# Fitting a nanobody to an acidic protein surface

A surface rich in carboxylates and exposed backbone poses a chemical problem: its polar groups are already well served by water, and a binder must compensate for the water it displaces. The site considered here, on an RNA-binding protein from the Terrabacteria group, combined an acidic loop with neighboring helical segments.

Target sequence: MNENTIYEMSLNNSPFNLIKLGSKTVELRLNDDKRKALKEGDYIKFTNLETQEQILVEVIKLNVFPDFKTLYTKYDPIAMGYTETDIVDYRDMEAYFSSDKQKQYGVLAIEIHLEREIKYGK

Starting nanobody: QVQLQESGGGLVQPGGSLRLSCIASGRTLSNFNVGWFRQVPGKERTFVSGIRMADGSTYYVNSVKGRFTISRDRAKNTVYLQMNSLKPEDTAVYYCAARVPPAGPFYWGQGTQVTVSS

All structures and binding outcomes were predicted computationally, and none was measured. Residues are numbered sequentially along each chain, without an antibody numbering scheme. Each variant was made from the best design so far, the incumbent, and compared with it.

## The CDR3 and CDR1 edges

P105D replaced a CDR3 proline that only grazed target N12 and E50. The variant's interface was predicted to bind better, and the substitution was kept. The aspartate lay against target N13 and hydrogen-bonded to the backbone of N13 and S14, despite the nearby negative charge of E50, while binder R99 gained a hydrogen bond to S14. Either the new bonds or relief from proline's backbone constraint could have helped.

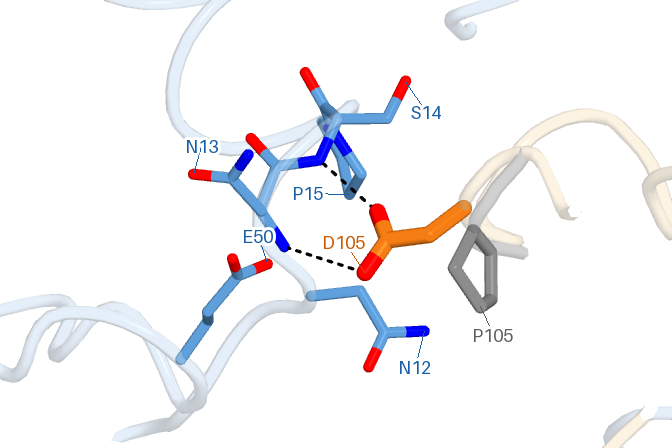
P105D beside target N12, N13, S14 and E50, with the old side chain gray, the new one orange and target residues blue. Dashes in these pictures mark polar contacts in a single prediction; the text counts only contacts that most of the models share.

N31Y changed a CDR1 asparagine that made marginal contact with target A95. Predicted affinity improved, and this variant became the incumbent. The tyrosine rested on target E94 and A95, probably covering helical surface that the smaller asparagine could not.

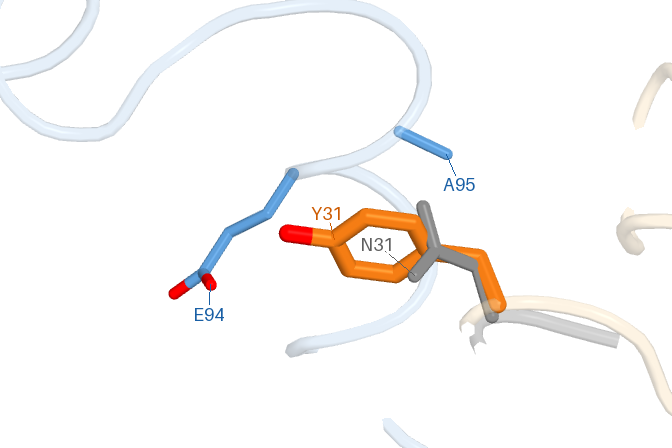
N31Y beside target E94 and A95.

## Around the acidic loop

R52N removed a CDR2 arginine that lay against target I87 and D89 and formed salt bridges with D89 and D92, close to the positive R91. The variant was predicted to bind far worse. Asparagine retained only the I87 contact, and binder Y31 and F37 also lost their contacts. The missing salt bridges were the likely cause.

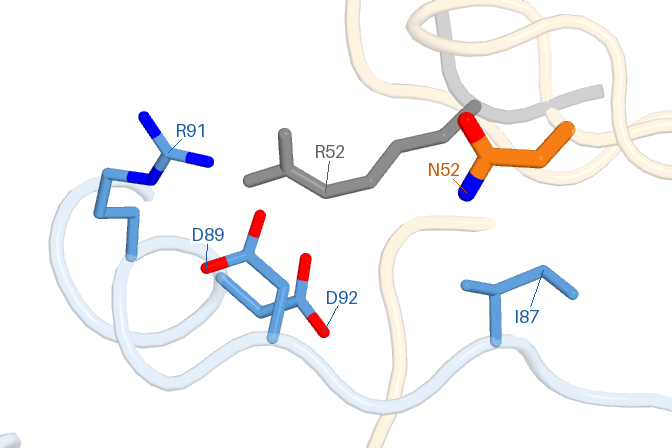
R52N with target I87, D89, R91 and D92.

F106Y added a hydroxyl to a CDR3 phenylalanine that had no persistent target contact. In the model, it made for an essentially unchanged binder and was not retained. The tyrosine hydrogen-bonded to target T85, perhaps merely replacing an equivalent bond to water.

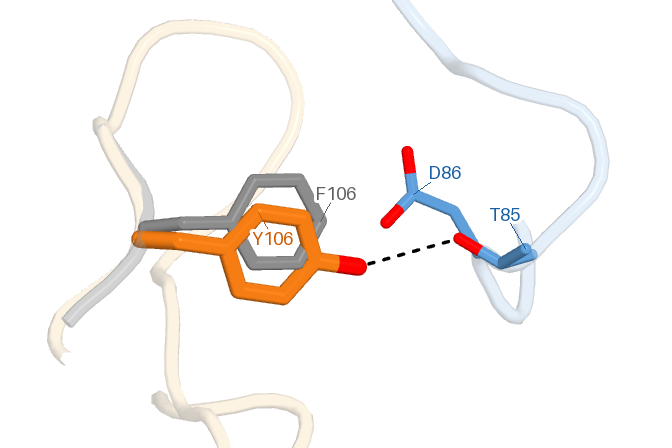
F106Y near target T85 and D86.

## CDR1 against the helix

Y31R exchanged the binder tyrosine resting on target E94 and A95 for arginine. The modelled interface bound worse. Arginine kept these contacts and added a salt bridge with E94, so the contacts alone did not explain the decline. An exposed ion pair may have been poor compensation for losing a rigid ring.

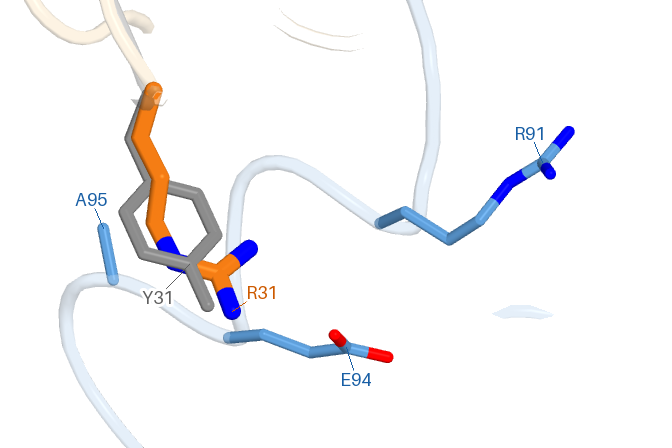
Y31R with target R91, E94 and A95.

Y31F removed only the hydroxyl from the same ring over target E94 and A95. Predicted affinity was practically unaltered, and tyrosine stayed. Phenylalanine covered the same residues, although binder F37 lost contact with target T85. The ring therefore appeared to matter more than its hydroxyl.

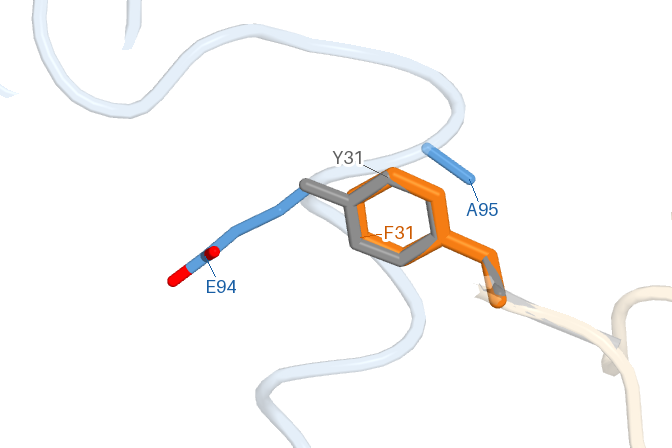
Y31F beside target E94 and A95.

## CDR3 and CDR2 along the acidic loop

P101E put glutamate in place of a CDR3 proline seated against target Y82 and D86. The variant was predicted to bind far worse. The complex could not be modelled reliably, leaving no new contacts to interpret. Loss of proline's shape, possibly compounded by repulsion from D86, was a plausible cause.

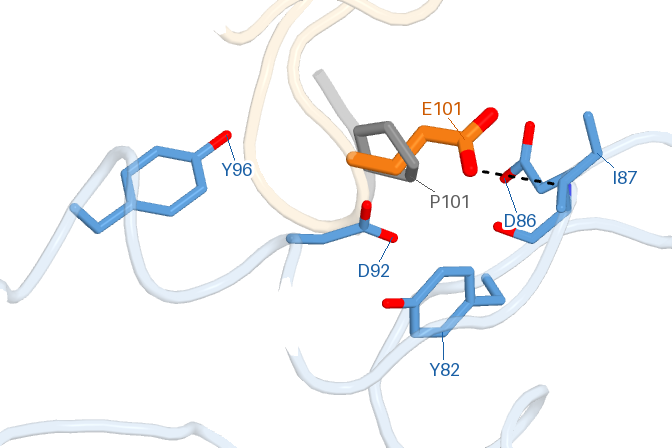
P101E with target Y82, D86, D92 and Y96.

R99S shortened a CDR3 arginine that formed a salt bridge with target D86 and a hydrogen bond to the G81 backbone. It made for a far worse predicted binder. No dependable binding arrangement emerged, but serine presumably lacked the reach and charge to replace those interactions.

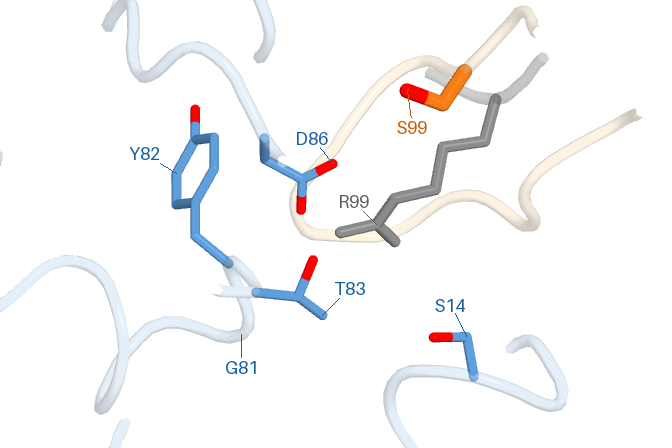
R99S with target G81, Y82 and D86.

R52G deleted the binder side chain that touched target I87 and paired with D89 and D92. The computed interface bound far worse. Glycine only brushed I87, and binder F37 lost target T85, although binder V100 gained contact with A95. As with asparagine, the result pointed to the lost salt bridges.

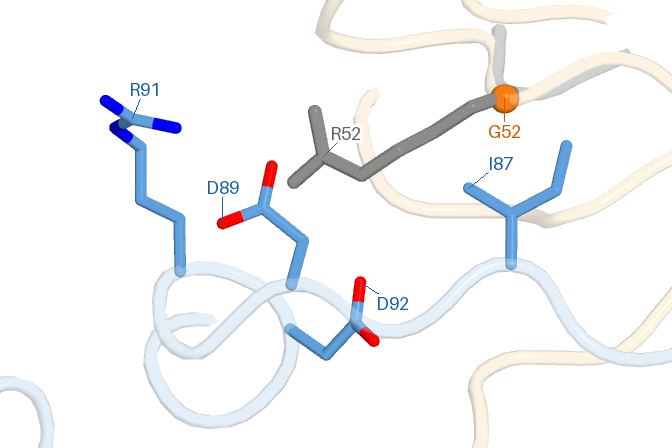
R52G with target I87, D89 and D92.

P101R introduced a positive charge where the binder proline met target Y82 and D86. Predicted affinity was severely compromised, and the nanobody could not be placed with confidence. Since both charges had failed here, size or loop conformation seemed more important than electrostatics.

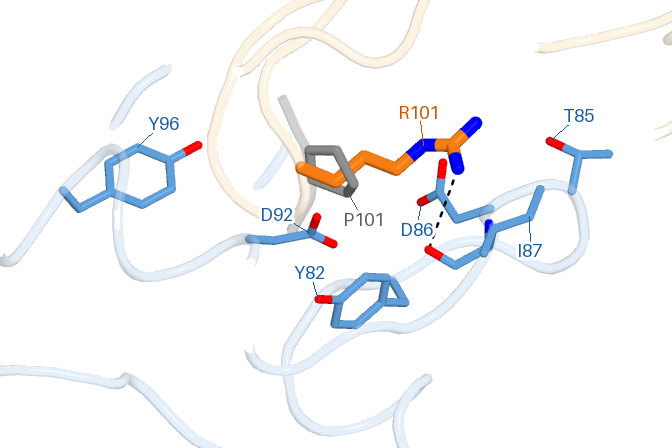
P101R with target Y82, D86, D92 and Y96.

R52E reversed the charge of the binder arginine paired with target D89 and D92. The variant was predicted to bind far worse. Glutamate still touched I87 but brought a negative charge close to D89, and binder F47 lost contact with target T85. Amide, glycine and acid replacements thus all suggested a need for arginine's charge and reach.

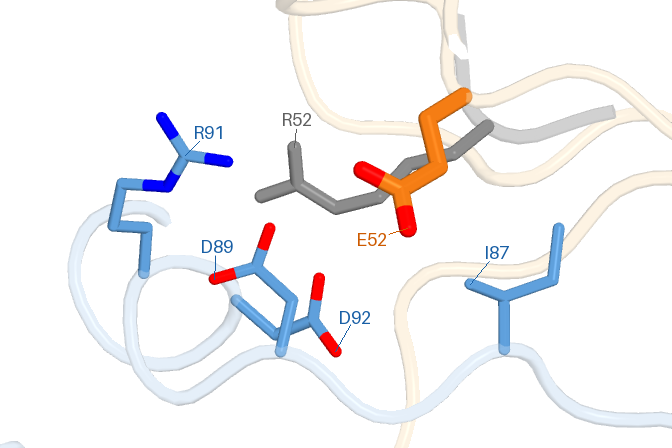
R52E with target I87, D89, R91 and D92.

Y59K replaced a CDR2 tyrosine that skimmed target E84 and I87. It made for a better predicted binder and joined P105D + N31Y in the incumbent. Lysine lay along target I87 and hydrogen-bonded to the backbone of E84 and D86. Its flexible chain probably let the ammonium group reach carbonyl oxygens in a favorably negative environment.

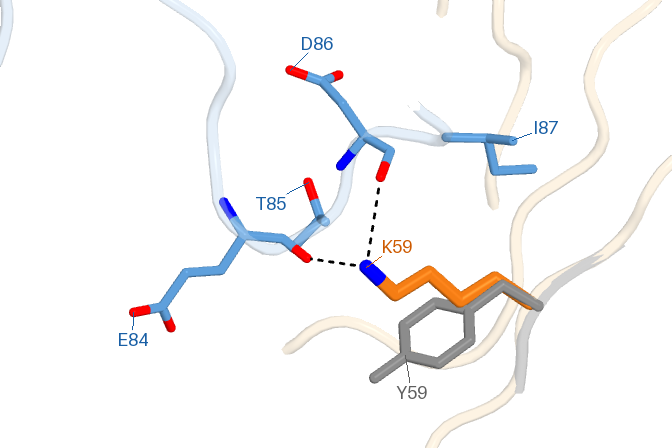
Y59K with target E84, T85, D86 and I87.

## The span of CDR3

D105G removed the binder aspartate that contacted target N12 and N13 and bonded to the N13 and S14 backbone. The modelled interface bound about as well, and aspartate remained. Glycine only grazed S14, while binder A103 gained contact with target P15 and lost its bond to N12. The earlier benefit of P105D may therefore have come mainly from removing proline.

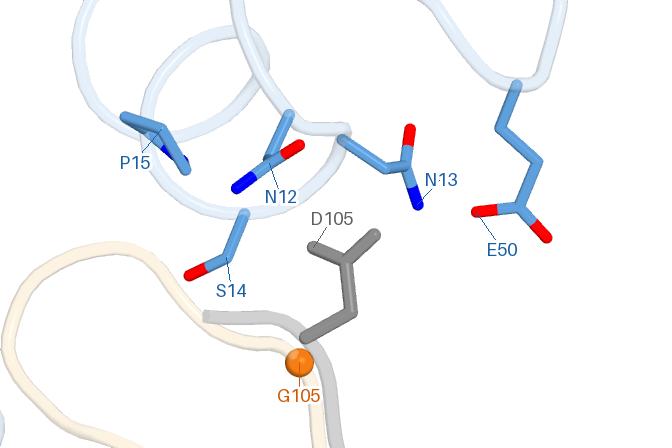
D105G with target N12, N13, S14 and P15.

P101W placed a bulky aromatic residue where the binder proline touched target Y82 and D86. Predicted affinity fell steeply. Tryptophan contacted G81 and Y82, but binder P102 lost target G81 and binder N33 lost its bond to I87. A new salt bridge between binder D55 and target R91 evidently did not compensate. Again, proline's compact shape appeared important.

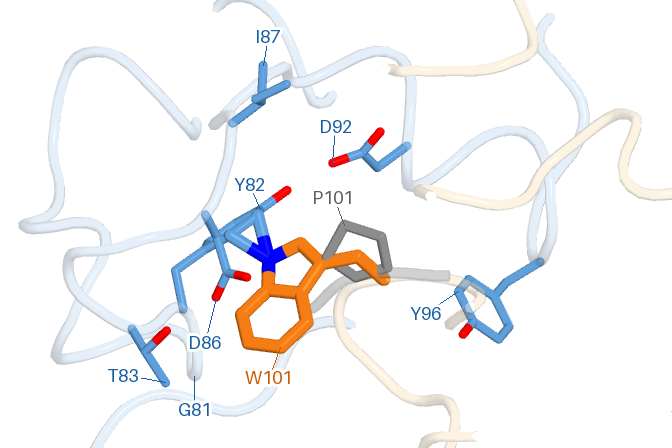
P101W with target G81, Y82, D86 and I87.

R99S was tested again, now with binder K59 present, removing the arginine bonded to target G81 and D86. The variant was predicted to bind worse. Serine made no lasting target contact, and binder F37 lost T85. The penalty was smaller than before, possibly because K59 held the same loop independently.

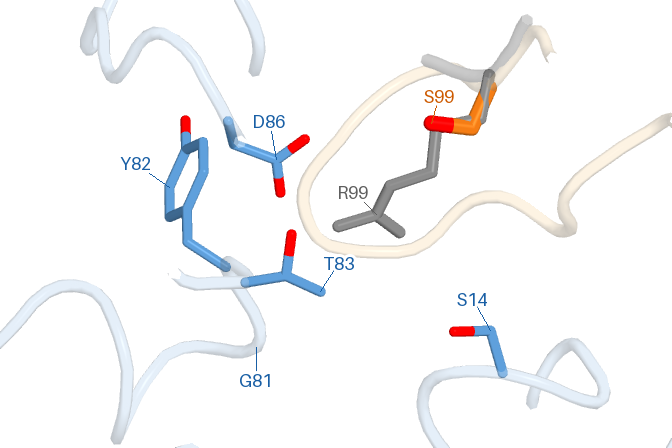
R99S with target S14, G81, T83 and D86.

## Backbone contacts in CDR1 and CDR3

N33T altered a CDR1 asparagine that hydrogen-bonded to the backbone of target I87. It made for a binder of similar predicted strength and was not adopted. Threonine scarcely reached I87, suggesting that the original bond contributed little net stability.

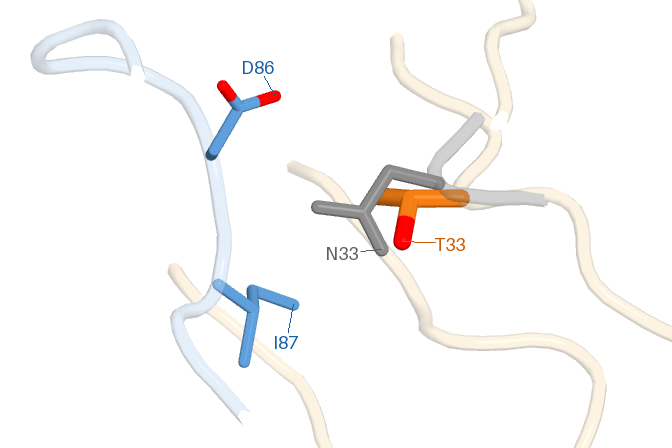
N33T near target D86 and I87.

A103E lengthened a CDR3 alanine that touched target Y96 and bonded through its own backbone to N12 and Y96. The interface was predicted to bind much as before, so alanine stayed. Glutamate kept the N12 bond, lay against P15 and Y96, and formed a salt bridge with target K24. Its proximity to target E27 and the lost Y96 hydrogen bond may have offset those gains.

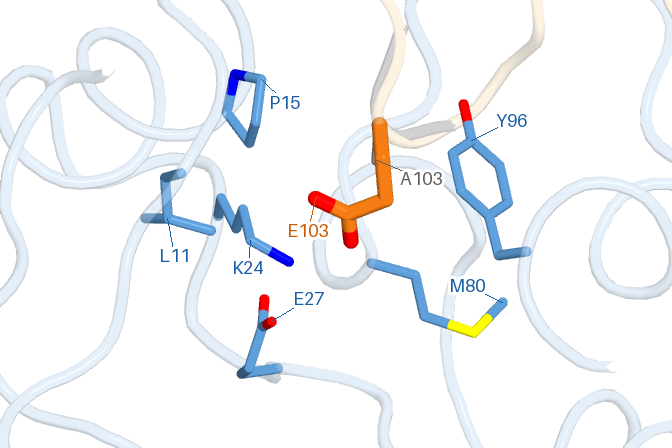
A103E with target P15, K24, E27 and Y96.

## The assembled interface

The best design was P105D + N31Y + Y59K. It was predicted to bind far better than the starting nanobody, and its interface was modelled with confidence.

Final sequence: QVQLQESGGGLVQPGGSLRLSCIASGRTLSYFNVGWFRQVPGKERTFVSGIRMADGSTKYVNSVKGRFTISRDRAKNTVYLQMNSLKPEDTAVYYCAARVPPAGDFYWGQGTQVTVSS

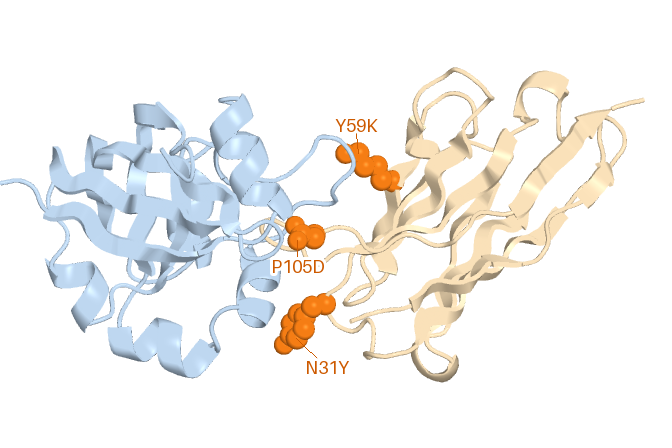
The final complex, with the target pale blue, the binder pale orange and the side chains that differ from the start as orange spheres.

The predictions favored long, positive binder side chains facing the acidic loop: R52 toward target D89 and D92, R99 toward D86 and G81, and K59 toward the backbone of E84 and D86. They also favored proline at binder position 101 against target Y82, an aromatic ring at 31 over E94 and A95, and aspartate or glycine rather than proline at 105. Binder positions 33, 103 and 106 tolerated the substitutions tried, while the contacts of F37, F47, V100, P102 and G104 were never tested by substitution.

The changes to avoid, according to the predictions, were replacing R52 or R99, putting a charged or bulky residue at 101, and trading the ring at 31 for arginine. Even on this acidic surface, positive charge appeared to help only at particular positions, and an extra hydrogen bond or salt bridge did not by itself ensure better predicted binding.